# A nanobody against the strand surface of Imm1

The surface that this nanobody covers on Imm1, an immunity protein from Paenibacillus, is built mostly of β-strands. Aromatic and aliphatic side chains lie among polar ones, and nearby loops carry acidic residues. All structures and binding outcomes here are computed predictions, not assay results.

Target sequence: MIKSISIDAWNGATFKEEIVVNPTWTDTLSILRKLDGDKFTLVFFEVSDTDSALVGGGPEYFIVSITIDDSIYTLMNDKQGNSEIPLVAGGQLGNYCDNICIELIPMLEVIRYFYETGKLLELHKWKQE

Starting nanobody: EVQLVESGGRLVRTGGSLRLSCAASGFTSRIHVMGWFRQAPGKEREVVAAINTFIGTITHASFVKGRFTISRDNAKNTVYLQMNSLKPEDTAVYYCAAAKSPFAVDEEDFDYWGQGTQVTVSS

Predicted structure:
Amino acid sequence: MIKSISIDAWNGATFKEEIVVNPTWTDTLSILRKLDGDKFTLVFFEVSDTDSALVGGGPEYFIVSITIDDSIYTLMNDKQGNSEIPLVAGGQLGNYCDNICIELIPMLEVIRYFYETGKLLELHKWKQE
Amino acid sequence: EVQLVESGGRLVRTGGSLRLSCAASGFTSRIHVMGWFRQAPGKEREVVAAINTFIGTITHASFVKGRFTISRDNAKNTVYLQMNSLKPEDTAVYYCAAAKSPFAVDEEDFDYWGQGTQVTVSS
């Protein structure tokens, strides 16, 4: 299902891309747990030309985006979206609405389901972009 | 297929400001970085600024400290380059570029290119 996952590895103002081809779930979990919002800030899942996923941020909060059939979906929590949390994703500091800042366990649940099935875990709320 | 169309390049005086726009169309869900490059006469094309487009929210980043700011309008698939305190050495053709890889940094990493818009800064 997943062709590859990759993660940035920052050293000052430059980074190296670390890639795992045909990752196992153990590989995937290991990589996701690296996200610390500093050295490691973005994980990219390549499935096909139309399907992919991104997880950015860390260590406490993450932005989760899944693309299926060229439709982009952002994972939401139950918060009101009335404040912002600073996160570093792709080496860029941004301010993100708190209603899309996802904690570790929900992030892992959603990504595991996507890894296993190629689908959105519908138990969670998604915003189609 | 993704297509990029720049606009906003013109003649301005030293110290002036200019805002460039780049509109993306086509399979834009596959684009994870958009950026601006420039090429001055007799020089190689160089990166000016880039922004990640992948989370569906507006993020602001700037690689050109203090004078240039890149921004994005998610609703319109458009990125902007706000250029302030322009100098004659900013005279160049400015290109919009887009990449499938979220890790795109150098010219070689970008998959799609606009035709360019001329910015001329006079003294």

Numbering is sequential along each chain, without an antibody scheme. Every swap is in the binder, and each mutant is built on and compared with the running best, initially the starting nanobody.

## R30N/G56R/F103K

Binder R30 forms a salt bridge with target D70 and a hydrogen bond to the D49 backbone, while G56 grazes target E129. In CDR3, F103 lies against target S6, I7, D8, F15, E17, L42 and F44.

The modelled interface deteriorates sharply, leaving no reliable pose. Losing a salt bridge and placing a charge among nonpolar residues may both contribute.

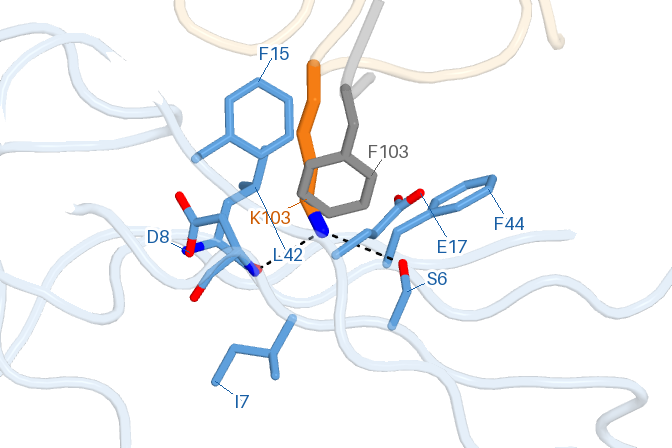
F103K beside target F15, L42 and F44, with the old side chain gray, the new one orange and target residues blue. Throughout, dashed lines are the polar contacts of just the one model drawn; the text follows the consensus of the predictions, so the two can differ.

## I55E/F103V

I55 in CDR2 rests on target I63 and Y96, and binder F103 fills the site around target F15 and F44.

A large deterioration follows, and the binder cannot be placed with confidence. Glutamate probably suits its nonpolar neighbours poorly, and valine covers less surface than a ring.

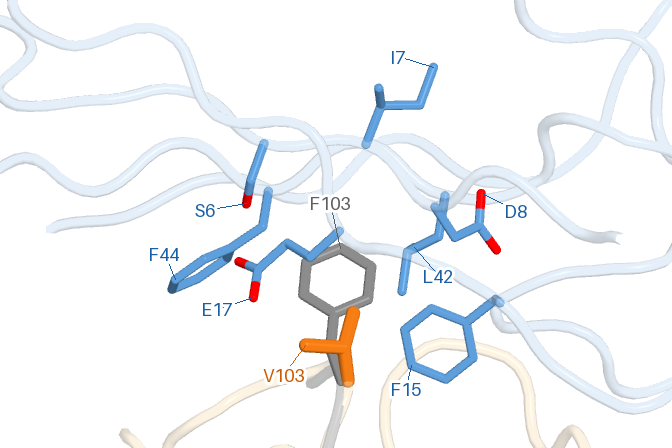
F103V laid onto the earlier pose, near target F15, L42 and F44.

## S29R/G56D/F103Y

Binder S29 hydrogen-bonds to target D70 and touches I72. G56 skirts target E129, and F103 contacts the strands around target F44.

The modelled interface deteriorates greatly, with no dependable pose. Arginine may crowd the D70 loop, or aspartate may repel E129; the tyrosine's own effect cannot be separated.

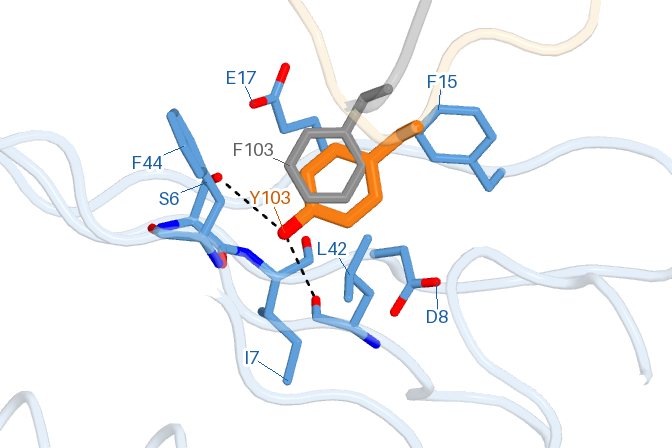
F103Y among target S6, F15, L42 and F44.

## T59V/P102M

Binder T59 touches target Y96, while P102 sits against target L42, F44 and L54.

With this pair the modelled interface deteriorates severely, and the pose becomes uncertain. Methionine is nonpolar but long and flexible, so it may lack the compact fit and backbone restraint of proline.

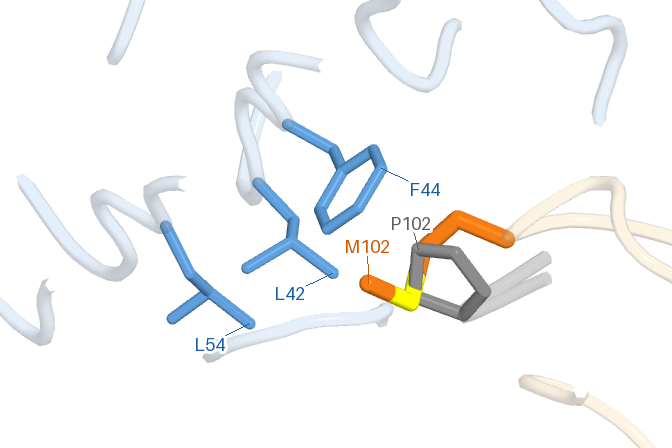
P102M beside target L42, F44 and L54.

## A50Y/V105M

Binder A50 only brushes target Q92, and V105 leans on target F15.

The modelled interface deteriorates. M105 still meets F15, but Y50 finds no lasting partner. Binder F54 loses target L42 and binder I55 loses target I63, suggesting that added bulk disturbs CDR2.

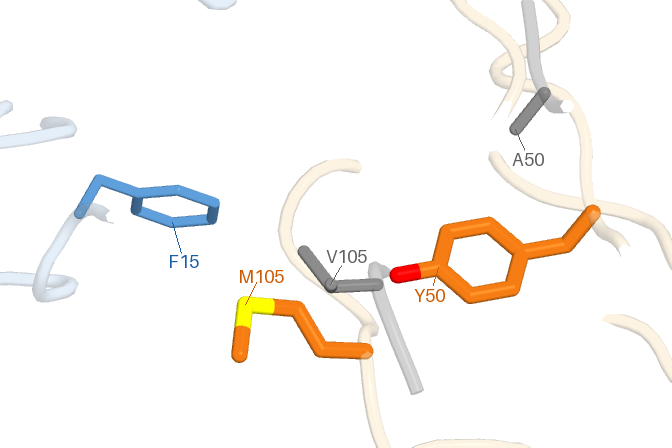
V105M and A50Y, with target F15.

## S29V/R30S

Both swaps fall in CDR1, where S29 hydrogen-bonds to target D70 and R30 engages target D49 and D70.

The deterioration is large, and no trustworthy pose emerges. Removing a hydroxyl at 29 and a positive charge at 30 plausibly deprives the acidic loops of their partners.

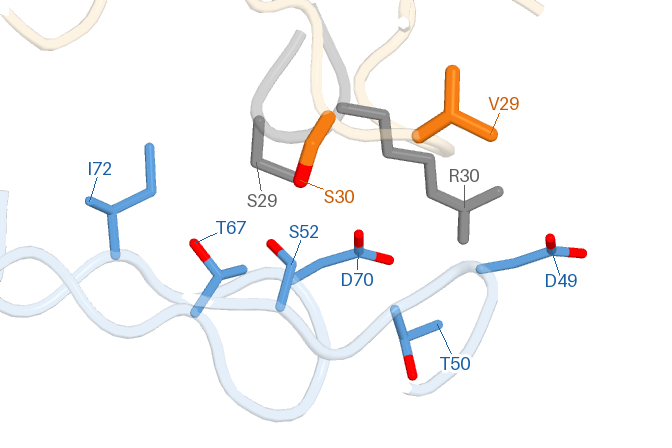
S29V and R30S laid onto the earlier pose, near target D49, D70 and I72.

## N52Y/F103Y

Binder N52 lightly touches target A89, G90 and Q92, while F103 occupies its site beside target F15 and F44.

Here the modelled interface deteriorates and the pose is unresolved. A ring may be too large at binder position 52, though no contacts are available to test this.

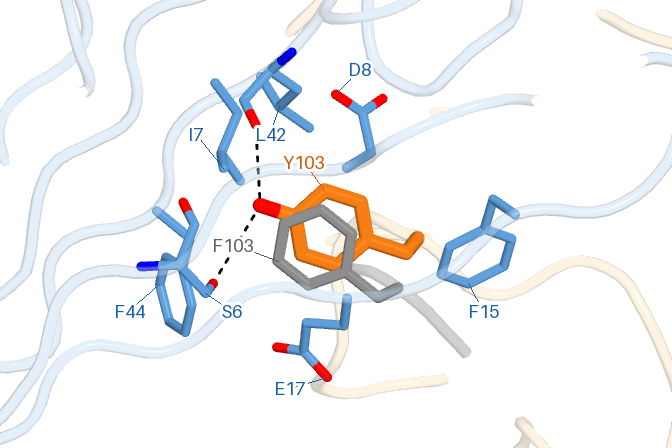
F103Y with target S6, F15, E17 and F44.

## I51Q/T57H/F103H

Binder I51 and T57 graze target Q92 and Y96, respectively; F103 rests on the patch that includes target F44.

The modelled interface deteriorates despite new hydrogen bonds from H57 to the target G90 backbone and from H103 to target S6. Q51 makes no steady contact, H103 lacks the F44 packing, and binder F54 trades target L42 for S65. Lost nonpolar contact may outweigh the polar gains.

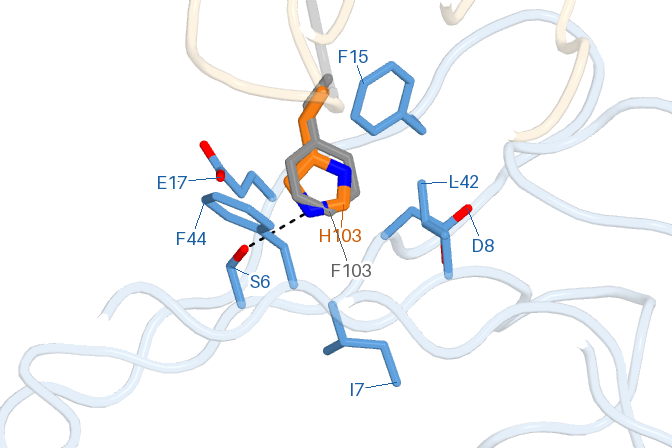
F103H near target S6, F15, L42 and F44.

## F54A/V105K

The ring of binder F54 lies on target L42, L54 and A89, and V105 touches target F15.

The modelled interface improves, and this mutant becomes the running best. The pose shifts: A54 makes only glancing contacts, while K105 keeps F15. Binder R30 gains a salt bridge to target D49, although CDR1 loses hydrogen bonds to the target backbone and its packing on I72. Removing the ring may let the binder settle differently, but neither swap is tested alone.

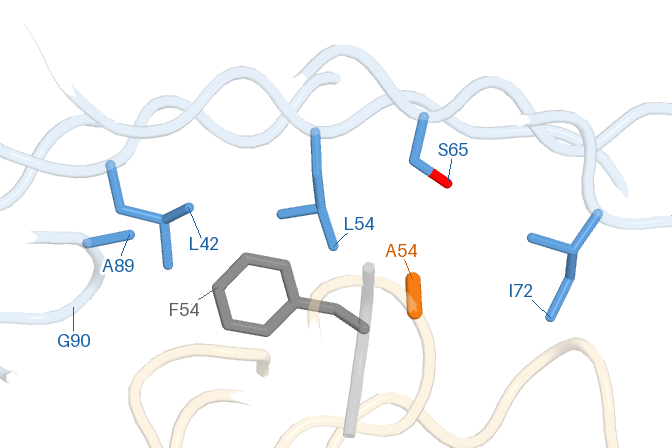
F54A beside target L42, L54, S65 and A89.

## H32Q/F103Y

In the running best, H32 touches target F44 and hydrogen-bonds to target S52. Binder F103 retains its original contacts.

An improvement in the modelled interface carries both swaps forward. Q32 keeps F44 but loses the hydrogen bond. Y103 preserves the ring's packing and adds hydrogen bonds to target S6 and the backbones of S6, I7, L42 and F44. Tyrosine thus appears to suit this site, and its earlier setbacks may reflect the accompanying swaps or the earlier pose.

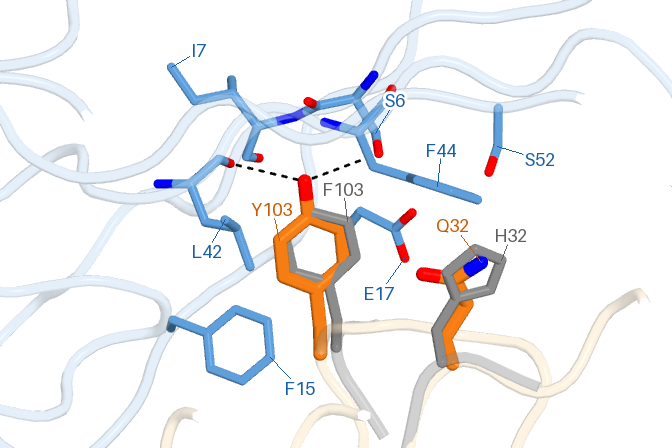
F103Y and H32Q with target S6, I7, L42, F44 and S52.

## N52L/T57Q/K100F

Binder N52 now brushes target L54, T57 rests on target Q92, and K100 has no steady partner.

The modelled interface improves, and all three swaps join the running best. L52 packs against target L42 and L54, which binder F54 once covered. Q57 hydrogen-bonds to target Y96 and the backbones of Q92 and L93. These gains are the likely cause, since F100 makes no lasting contact, but the contributions are not isolated.

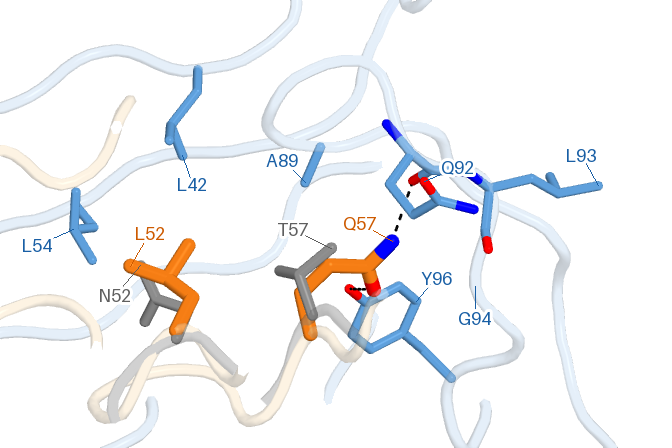
T57Q and N52L with target L42, L54, Q92, L93 and Y96.

## Q32L/I55M

Binder Q32 contacts target F44, and I55 sits against target L54 and I63.

The modelled interface deteriorates sharply. Yet L32 keeps F44, M55 additionally reaches target L42 and V55, and binder S29 gains a hydrogen bond to the target D49 backbone. The contacts do not explain this result.

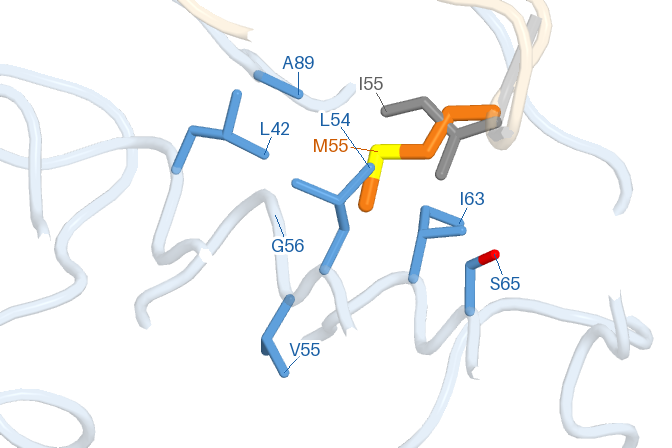
I55M among target L42, L54, V55 and I63.

## T53I/E107P

Neither binder T53 nor E107 touches the target consistently.

The modelled interface is essentially unchanged, and the running best stands. I53 grazes target I72, P107 has no steady partner, and the binder A54 backbone gains a hydrogen bond to target S65. Both swapped positions seem peripheral.

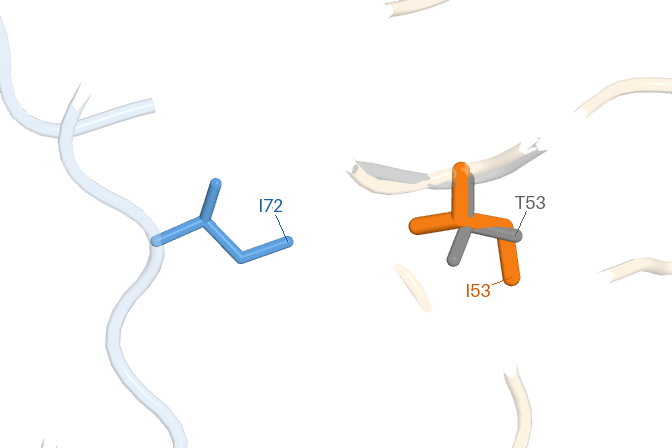
T53I beside target I72.

## T53I/I58T

Binder T53 lacks a regular partner, and I58 only skims target Q92.

This pair leaves the modelled interface about level and is not kept. I53 brushes target I72 and T58 still skims Q92, contacts probably too light to matter.

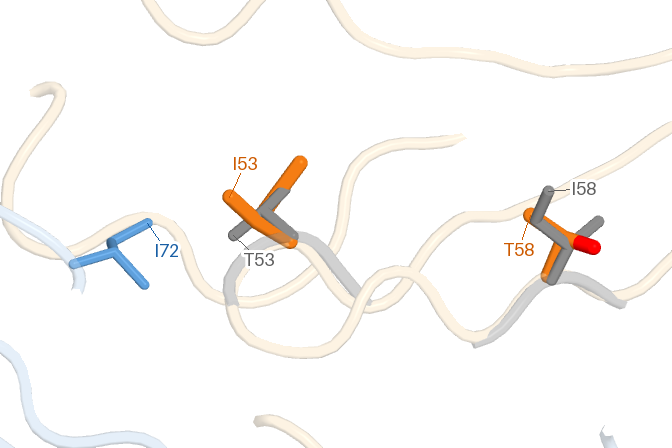
I58T and T53I, with target I72.

## S29I/P102T

Binder S29 hydrogen-bonds to target D70, while P102 nestles against target F44 and L54.

The modelled interface deteriorates greatly, with no credible pose. Isoleucine's side chain cannot make the hydrogen bond, and threonine may loosen CDR3; either could be responsible.

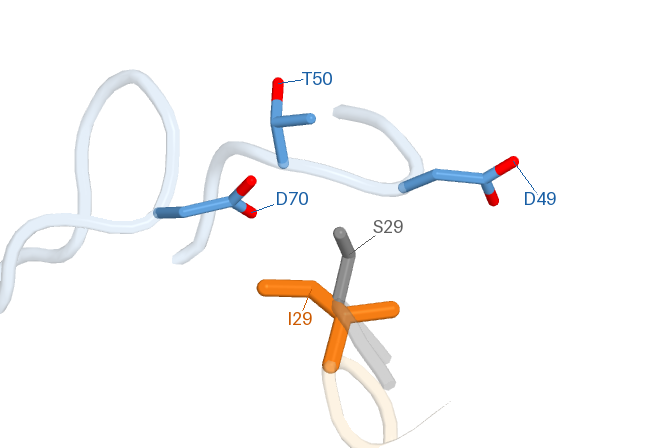
S29I near target D49, T50 and D70.

## What Imm1 asks of a binder

The overall best design carries H32Q/N52L/F54A/T57Q/K100F/F103Y/V105K. Its interface is confidently predicted and greatly improved over the start.

Final nanobody: EVQLVESGGRLVRTGGSLRLSCAASGFTSRIQVMGWFRQAPGKEREVVAAILTAIGQITHASFVKGRFTISRDNAKNTVYLQMNSLKPEDTAVYYCAAAFSPYAKDEEDFDYWGQGTQVTVSS

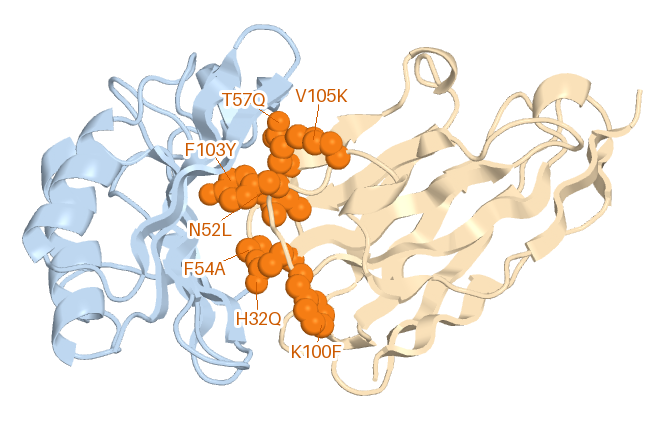
The final complex, with the target pale blue, the binder pale orange and side chains that differ from the start as orange spheres.

The predictions favor nonpolar side chains over target L42, F44, L54 and I63, supplied by binder L52, I55 and P102, with a small residue at binder position 54. At 103 they favor, in this setting, a tyrosine that combines ring packing with hydrogen bonds to the strands.

Around that core, they favor polar partners. Binder S29 bonds to target D70, R30 pairs with target E46 and D49, and Q57 bonds to the target's Q92–Y96 stretch. Binder Q32 rests on target F44, while K105 lies along target W10 and F15 and bonds to the G90 backbone.

The swaps to avoid are those that strip polar groups from binder positions 29 and 32, remove the charge at 30, replace I55 or P102, or put lysine, valine or histidine at 103. Each was tried only alongside other swaps, so these cautions remain inferences.